# Fitting an antibody Fv to CutA

The surface this antibody covers on CutA, a divalent-cation tolerance protein from unclassified Acidobacteriota, is made of two helical stretches, part of a strand and the adjoining loops. It mixes exposed aromatic rings with acidic, basic and neutral polar groups.

Target sequence: MMDKLIVFVTCEPKEQAEQIAQTVVTEKLAACVNVLPGVRSCYVWERQLTWSDEVLLLIKTTRGRFAQLENRIKGLHSYSLPEIAGVTIDEAYEKYIDWIDASVGG

Starting design: VH: EVQLVQSGAEVKKPGASVKVSCKASGYTFTFTFMYWVRQAPGQGLEWIGEIRVADREINFNEKFKSRATLTVDTSTSTAYLELSSLRSEDTAVYYCAREDKSEYWGQGTLVTVSS VL: DIQMTQSPSSLSASVGDRVTITCKASQNFISTLAWFQQKPGKAPKGLIRSLYILVSGVPSRFSGSGSGTDFTLTISSLQPEDFATYYCQQRSDGRGTFGQGTKVEIK

Modelled complex:
């Protein structure tokens, strides 16, 4: 349980999000990626309060794949400091967890 | 205001090296890529390479990989391109550019390579 | 490396014309593409980033489109200040490649 992650990644545009999703699933770095459009991001950028329209990726993977996943996303992502943050799956349907392991070979 | 201010024009002989500086201001230097582009007289834009400032990861156009060095000094918010073994075809205006959610370019540095 | 081929290499147009410039990649796995404007003696200026996202302050008459290997910059109604050279650039896997440029001239 503690070795499974949901990894959050934001990017723009939708085409980049989809390419990242296809790449990491095809390369077995993730079992699944949800691509959620319609994200409004608010942050301070260049000392100004900024709003942008982004796409959110929810990436299901294992802790053992995280380093490779991160490196692959950094290479594809247009931002020099992309949001790549994982949270542990503490409770889950056991068969779903088994599927994640099987999908990434772990 | 974001600014990229480059060092002045250089005249070099073939075989020499040149080091062009690009001083950044108006933003947090470490959260960006800095990339370098050149433009020979009457020609188009040619990508040289980039550096991810936060971790010093560098990617080069293969054409330049053996002769180019990209560095940064975070204490002065300055990026550097060094190009060695200069040839006459290296005569160009060299630009630094900051890329991310916004695009900013330096004013350009003319490097002339002649005997 | 990915090669980017722009067409046409130059064109003549009148104020008010719709102008279309195309950019073709040698491979179909482009993660992002940008468009730039350059006037003589000046540094390039960004117009479009990430395929179709307008850079802040760029007029809405500029738009980007395309996918796969074929990309287009459109100027819906050409203005006097739009006579310049335009470049596409792809960025993929830490590489940047420019097209050779398209010069837009007064007819």
């Amino acid at each position: 349980m503690m070795d499974k992650l949901i990894v959050f990644v934001t990017c723009e545009p939708k085409e980049q999000a989809e390419q990242i999703a296809q790449t990491v699933v095809t390369e077995k770095l993730a079992a699944c990626v949800n691509v959620l459009p319609g994200v409004r991001s608010c942050y301070v950028w260049e000392r100004q309060l900024t709003w942008s329209d982004e796409v959110l990726l929810l990436i299901k993977t294992t802790r053992g794949r995280f380093a490779q996943l991160e490196n692959r996303i950094k290479g594809l992502h247009s931002y020099s400091l992309p949001e790549i943050a994982g949270v542990t799956i503490d409770e889950a349907y056991e068969k779903y967890i088994d599927w994640i392991d099987a999908s990434v070979g772990g | 205001e974001v600014q990229l201010v480059q060092s002045g024009a250089e005249v070099k002989k073939p075989g020499a090296s040149v080091k062009v500086s690009c001083k950044a201001s108006g933003y947090t230097f470490t959260f960006t890529f800095m990339y370098w582009v050149r433009q020979a007289p009457g020609q188009g834009l040619e990508w040289i390479g980039e550096i991810r400032v936060a971790d010093r990861e560098i990617n080069f156009n293969e054409k330049f990989k053996s002769r180019a060095t990209l560095t940064v000094d975070t204490s002065t918010s300055t990026a550097y391109l060094e190009l060695s073994s200069l040839r006459s075809e290296d005569t160009a205006v060299y630009y630094c550019a900051r890329e991310d959610k916004s695009e900013y370019w330096g004013q350009g540095t003319l490097v002339t390579v002649s005997s | 490396d990915i090669q980017m081929t722009q067409s046409p290499s130059s064109l003549s147009a009148s104020v008010g014309d719709r102008v279309t410039i195309t950019c073709k990649a040698s491979q179909n796995f482009i993660s992002t593409l940008a468009w730039f404007q350059q006037k003589p003696g000046k540094a390039p200026k960004g117009l479009i980033r990430s395929l179709y996202i307008l850079v802040s302050g760029v007029p809405s008459r500029f738009s980007g489109s395309g996918s796969g290997t074929d990309f287009t910059l459109t100027i819906s109604s050409l203005q006097p200040e739009d006579f310049a050279t335009y470049y596409c650039q792809q960025r993929s896997d830490g590489r940047g490649t420019f097209g050779q440029g398209t010069k837009v001239e007064i007819k």

All structures and binding outcomes here are computed, not measured. Numbering is sequential along each chain. Binder residues are marked VH or VL, and unmarked residues belong to CutA.

At the start, VH lies over the aromatic patch of Y43, W45 and Y79, and also reaches E46, K74 and S80. VL covers the loop and helix from E12 to Q19, with CDR-L3 extending to R72.

## Mutant 1

We begin with VH K101R and VL S92Y. The CDR-H3 lysine rests against Y43 and Y79, while the CDR-L3 serine has no stable partner on CutA. Computationally, this mutant binds better than the starting design, and both edits are kept.

The arginine hydrogen-bonds to Y43 and lies against W45 and Y79. The tyrosine meets Q19 and L76 and hydrogen-bonds to R72. Either could help: a flat guanidinium suits aromatic rings, and tyrosine covers surface that serine does not reach.

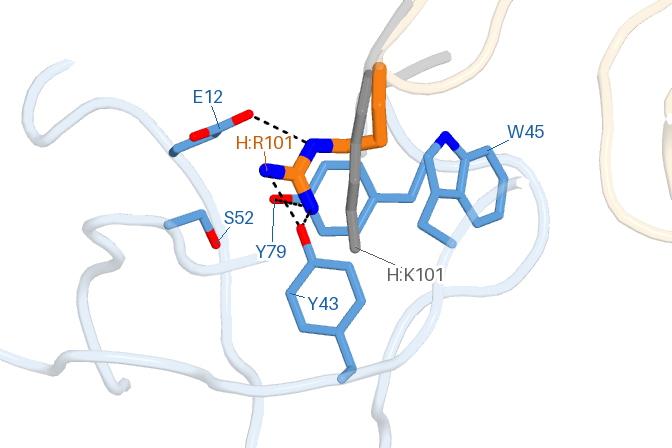
VH K101R beside Y43, W45 and Y79, with the old side chain gray, the new one orange and target residues blue. Here and below, any dashes link polar atoms that lie close in one sampled model; the description keeps to bonds found in a majority of the models.

## Mutant 2

This mutant combines VH F31I, VH E99R, VL S31A and VL D93N. VH F31 touches L81 and bonds through its backbone to S80, while VH E99 has no lasting contact. VL S31 sits against E15, Q16 and Q19, hydrogen-bonding to the last, and VL D93 forms a salt bridge with R72. One would expect tighter binding than with the best design so far, so all four edits carry forward.

The isoleucine moves onto W45, and the arginine bonds to the S78 backbone. The alanine preserves the helix packing, and the asparagine holds R72 by a hydrogen bond. The new VH contacts may outweigh the interactions surrendered, but no edit is isolated.

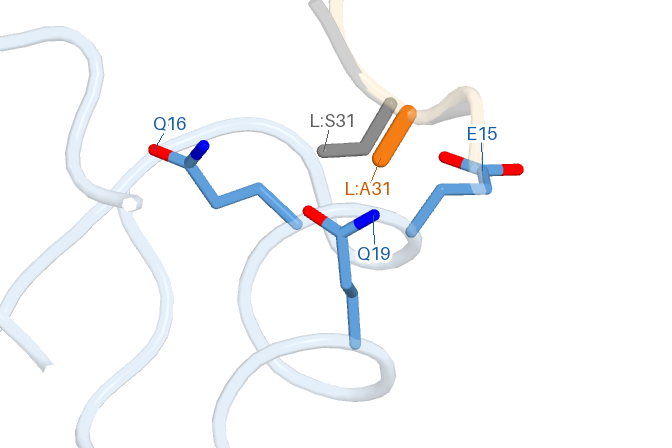
VL S31A with target E15, Q16 and Q19.

## Mutant 3

Next come VH D100Q and VL S50A. The CDR-H3 aspartate lies against W45 and Y79 and bonds to the S80 backbone; the CDR-L2 serine touches P13. The prediction is much weaker binding, so the pair is dropped.

Both replacements keep those contacts, although the VH S102 bond to E46 and some VL packing on E15 disappear. Glutamine may fit less well than a short, charged side chain, but the contacts hardly explain so large a loss.

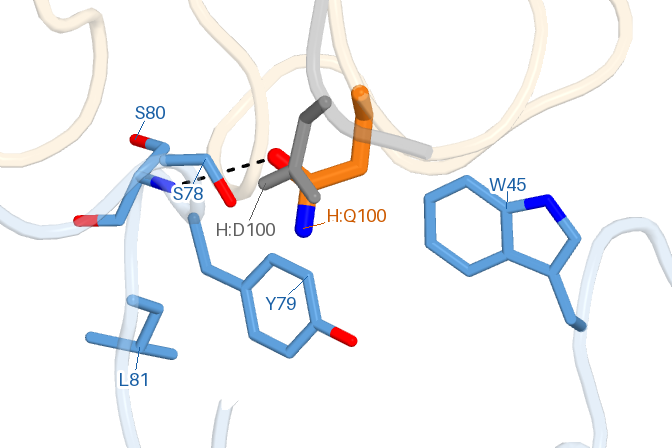
VH D100Q with target W45, Y79 and S80.

## Mutant 4

The edits are VH D55W, VH D100W, VL R49A and VL Y52R. VH D55 and the framework residue VL R49 form salt bridges with K74 and E12, respectively. VH D100 sits by W45, Y79 and S80, and VL Y52 engages P13 and E15. The computed result is a large regression from the best design so far.

No reliable pose emerges, so new contacts cannot be described. Removing charge pairs while adding bulky rings is plausibly too disruptive.

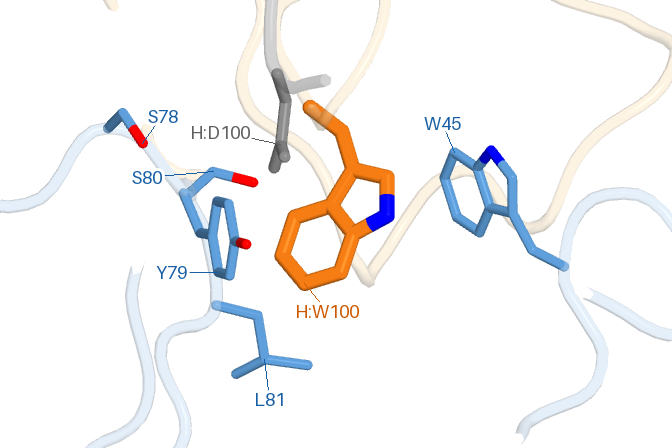
VH D100W with target W45, Y79 and S80.

## Mutant 5

Here VH Y27Q changes a CDR-H1 residue that only grazes E46, and VH D100L replaces the aspartate contacting W45, Y79 and S80. Relative to the best design so far, predicted affinity falls sharply.

The glutamine reaches R47. The leucine keeps W45 but loses Y79 and the bond to S80. This suggests that the site needs a polar group despite its aromatic surroundings, though VH D100 is not changed alone.

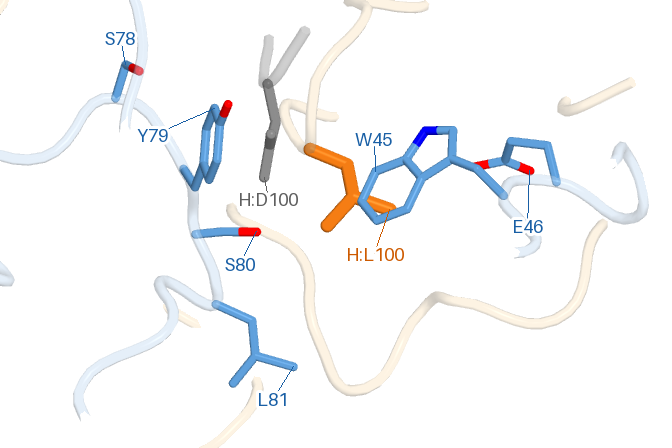
VH D100L with target W45, Y79 and S80.

## Mutant 6

VL L51Y and VL Y52N alter neighbors in CDR-L2. Both old residues lean on E15, and the tyrosine also hydrogen-bonds to it and covers P13. Computationally, the mutant binds less well than the best design so far.

VL Y51 takes over the bond to E15, but VL N52 finds no stable partner, and CDR-L1 loses contacts with Q19. Moving the ring one position apparently fails to reproduce the original fit.

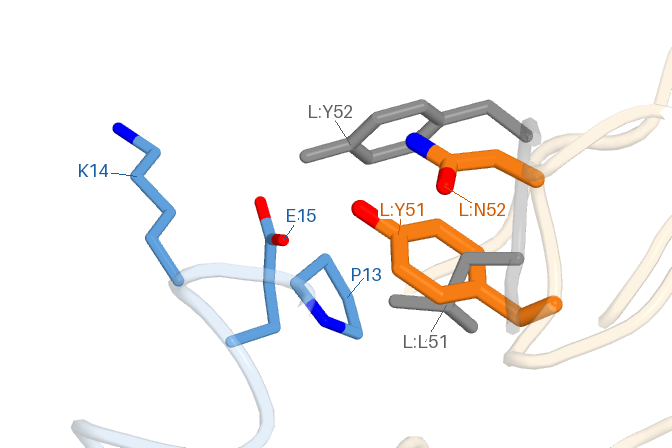
VL L51Y and VL Y52N with target P13, K14 and E15.

## Mutant 7

The single edit VL G94S falls in CDR-L3, where the glycine makes a backbone-to-backbone hydrogen bond with G75. One would expect this mutant to bind more tightly than the best design so far, and it takes that place.

Serine retains the bond and adds one from its hydroxyl to the G75 backbone. That addition is the likely source of the gain, since a target glycine leaves its main chain accessible.

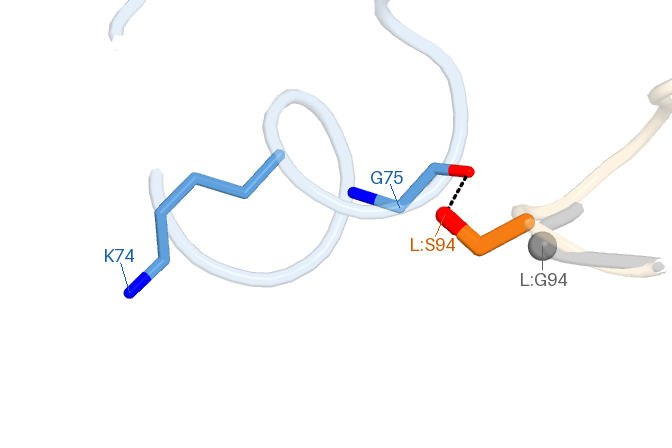
VL G94S with target K74 and G75.

## Mutant 8

VH T32Y and VL A31R enlarge a residue in each chain's first CDR. The threonine bonds through its backbone to S80, and the alanine nestles against E15, Q16 and Q19. This one is dropped, with far weaker predicted binding.

The tyrosine engages W45 and E46 instead of S80, the arginine loses Q16, and VH F33 comes off Y79. The added bulk may shift how the loops sit, offsetting the new hydrogen bonds.

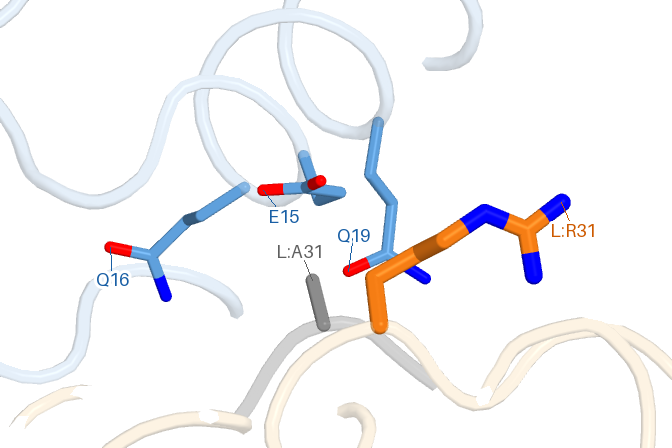
VL A31R with target E15, Q16 and Q19.

## Mutant 9

Now we have VH A54L, VH R101L, VL A31Y and VL S50N. VH A54 skims S80 and L81, and VH R101 lies on W45 and Y79. VL A31 meets E15, Q16 and Q19, and VL S50 touches P13. Modelled binding is a large step back from the best design so far.

VH L54 remains peripheral, VH L101 contacts the aromatic patch, and VL N50 adds bonds to S78 and the E12 backbone. VL Y31 loses Q16, as arginine does there. Crowding at that helix or loss of the VH R101 guanidinium could be responsible.

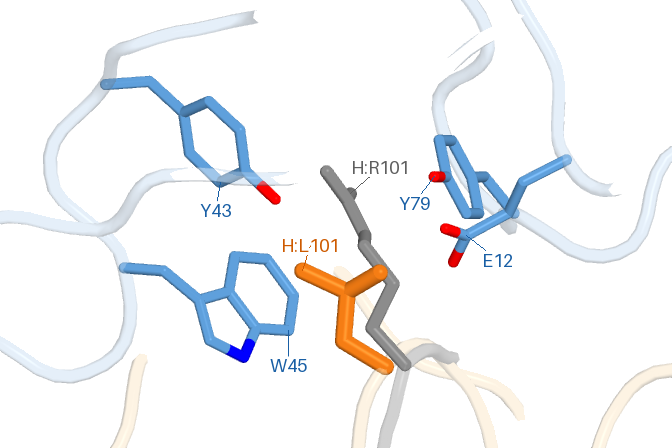
VH R101L with target Y43, W45 and Y79.

## Mutant 10

This mutant pairs VH G26S with VL S94R. The glycine brushes E46 and R47, while the serine hydrogen-bonds to the G75 backbone. Predicted affinity is about the same as for the best design so far, which stays in place.

VH S26 bonds to E46, but VH Y104 stops doing so. VL R94 trades the hydrogen bonds to G75 for packing against it. Gains and losses seem to cancel.

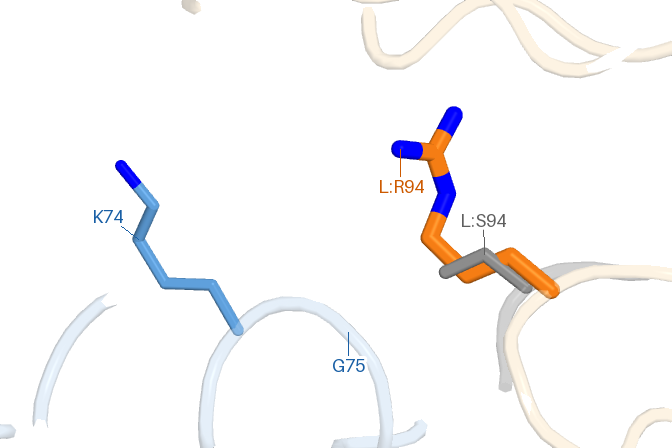
VL S94R with target K74 and G75.

## Mutant 11

VL S94R returns, now with VH S102G in CDR-H3. The old serines hydrogen-bond to G75 and E46, respectively. Computationally, binding compares favorably with the best design so far, and both edits are kept.

VL R94 again rests on G75. VH G102 nearly lets go of E46, but the VH R101 backbone now bonds to W45, VH T32 touches W45, and VH Y104 settles against E46. Glycine may let CDR-H3 seat more closely. Mutant 10 hints that the VH edit matters here, without cleanly isolating it.

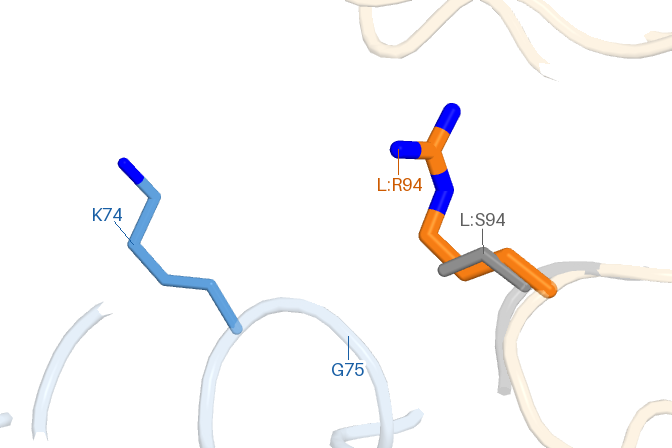
VL S94R beside target K74 and G75.

## Mutant 12

VH R52Y and VH A54T both lie in CDR-H2. The arginine contacts K74 and S80 and bonds to the K74 backbone, despite their like charges; the alanine scarcely reaches S80. One would expect weaker binding than with the best design so far.

Both new residues bond to the S80 backbone, but the tyrosine leaves K74, and the W45 contacts gained in mutant 11 disappear. Relieving the charge repulsion apparently does not pay for these losses.

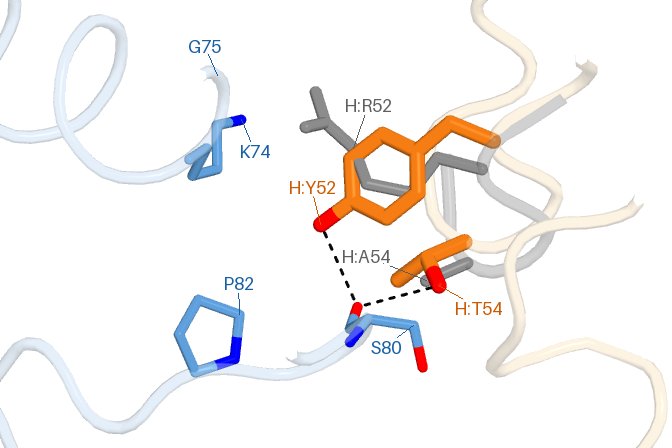
VH R52Y and VH A54T with target K74 and S80.

## Mutant 13

VL F29K and VL R49K each introduce lysine. The CDR-L1 phenylalanine lies along Q19 and Q22, with a backbone bond to Q19, and the framework arginine pairs with E12. The mutant is predicted to bind far worse and is dropped.

The backbone bond and salt bridge survive, but the ring's packing against the helix is gone. That is a plausible cost, though lysine may also be a poorer partner for E12.

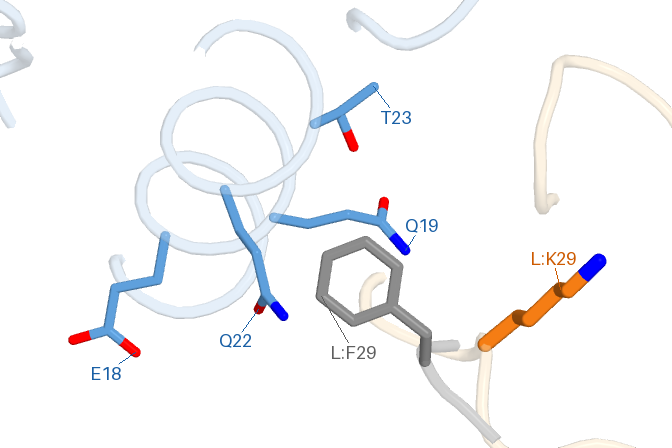
VL F29K with target Q19 and Q22.

## Mutant 14

In CDR-L3, VL N93L and VL R94Q replace an asparagine bonded to R72 and an arginine resting on G75. The computed outcome is a regression from the best design so far.

Leucine finds L76 but cannot hydrogen-bond to R72, and glutamine hardly reaches G75. The new hydrophobic contact seems insufficient compensation.

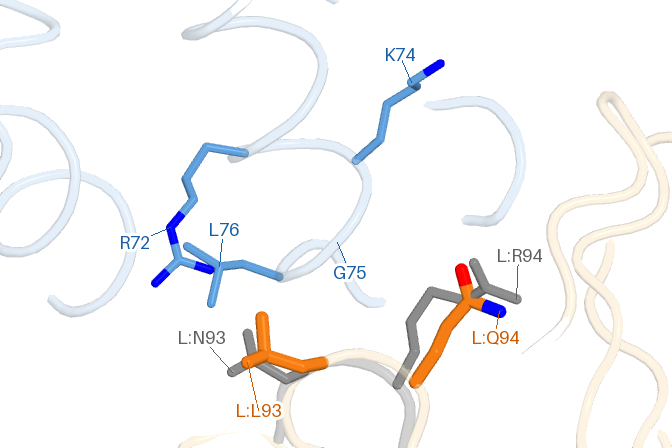
VL N93L and VL R94Q with target R72, G75 and L76.

## Mutant 15

The edits are VH G26A, at the fringe of E46 and R47, and VL L51V, where leucine leans on E15. Compared with the best design so far, the mutant loses predicted affinity.

The alanine stays marginal, and the shorter valine loses E15. VH contacts also rearrange, with some to W45 lost, so either chain could account for the decline.

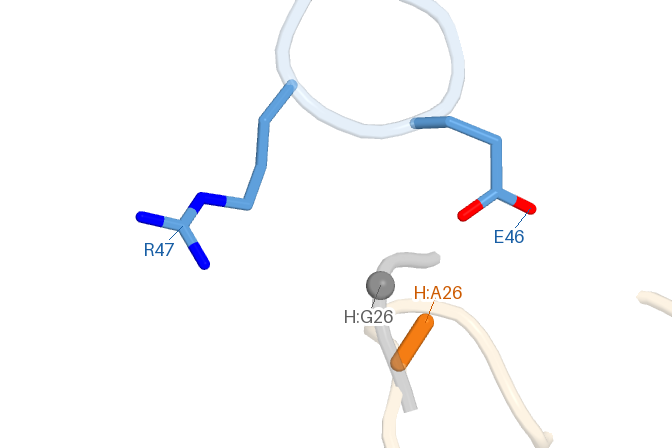
VH G26A with target E46 and R47.

## Mutant 16

VH R101G comes with VL N93D, a return to the starting residue. The arginine lies on W45 and Y79 and bonds through its backbone to W45; the asparagine bonds to R72. Computationally, the mutant binds much less well than the best design so far.

The salt bridge to R72 returns, but glycine almost entirely loses touch with W45 and Y79. Uncovering those rings is probably the larger effect.

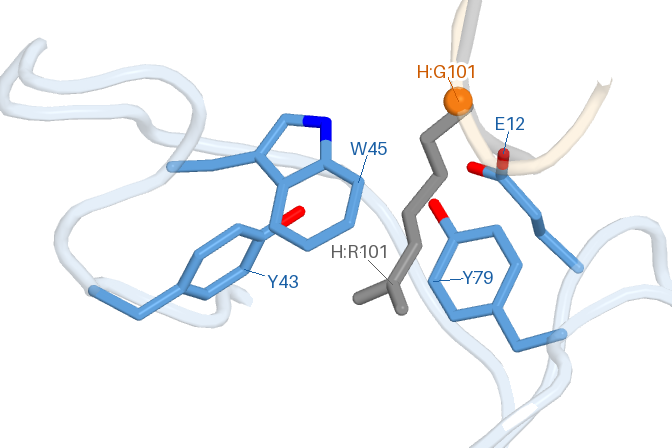
VH R101G with target Y43, W45 and Y79.

## Mutant 17

VH R101N changes only that arginine over W45 and Y79. One would expect far weaker binding than with the best design so far.

Asparagine keeps the same partners and the backbone bond, so the contacts alone do not explain the loss. The arginine side chain evidently matters, perhaps through broader coverage of the rings or its positive charge near E12.

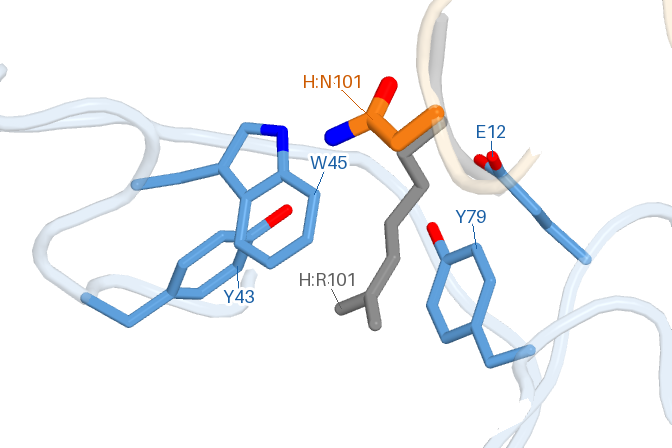
VH R101N with target E12, W45 and Y79.

## Mutant 18

VH R101K restores the starting lysine over W45 and Y79, while VL Y92G removes the ring touching Q19 and L76. Predicted binding is much worse, and the pair is dropped.

Lysine still contacts the aromatic patch, but VL G92 has no stable partner, and CDR-L1 loses contacts with E15, Q16 and Q22. The tyrosine may help seat VL on the helix, although the two edits cannot be separated.

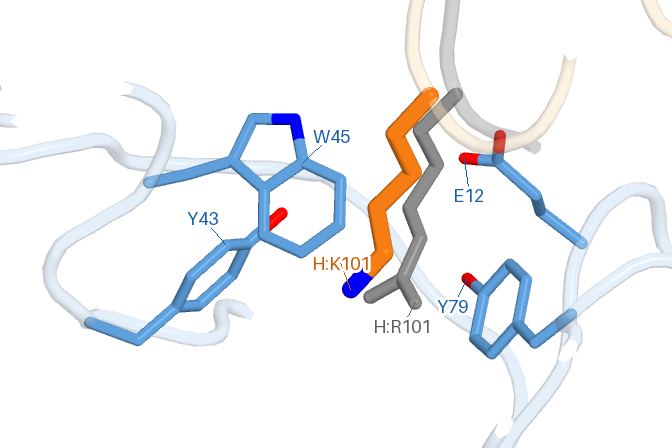
VH R101K with target Y43, W45 and Y79.

## What CutA wants from a binder

The best design overall is mutant 11, with a confidently modelled interface and far better predicted binding than the start. It carries VH F31I, VH E99R, VH K101R and VH S102G, together with VL S31A, VL S92Y, VL D93N and VL G94R.

Final design: VH: EVQLVQSGAEVKKPGASVKVSCKASGYTFTITFMYWVRQAPGQGLEWIGEIRVADREINFNEKFKSRATLTVDTSTSTAYLELSSLRSEDTAVYYCARRDRGEYWGQGTLVTVSS VL: DIQMTQSPSSLSASVGDRVTITCKASQNFIATLAWFQQKPGKAPKGLIRSLYILVSGVPSRFSGSGSGTDFTLTISSLQPEDFATYYCQQRYNRRGTFGQGTKVEIK

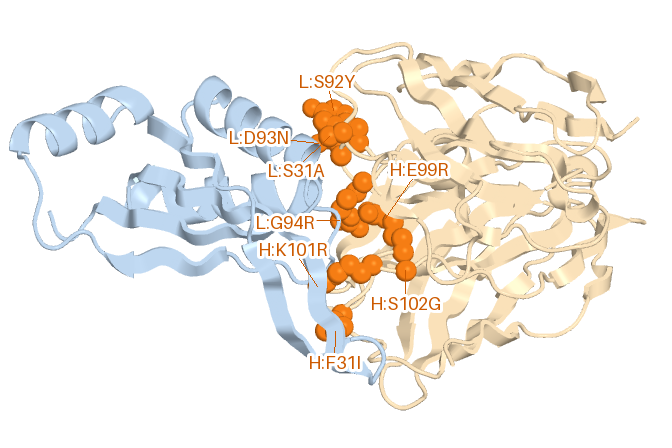
The final complex, with CutA pale blue, the binder pale orange and side chains that differ from the start as orange spheres.

The predictions favor a CDR-H3 fitted closely to W45, Y79 and S80. Arginine at VH 101 has the most direct support. Beside it, they favor a short acidic residue at VH 100 and glycine at VH 102, though that evidence comes from combined edits. Around this center, the best design retains salt bridges from VH R98 to E46, VH D55 to K74 and VL R49 to E12.

Along the helices, the favored designs have aromatic rings at VL 29, VL 52 and VL 92, a small residue at VL 31, leucine at VL 51 and a polar partner for R72 at VL 93. Either serine or arginine at VL 94 can engage G75.

The predictions argue against shortening VH R101, putting longer or hydrophobic side chains at VH 100, adding bulk at VL 31 or VH 32, and removing the VL rings. New hydrogen bonds often fail to compensate when the existing packing is disturbed.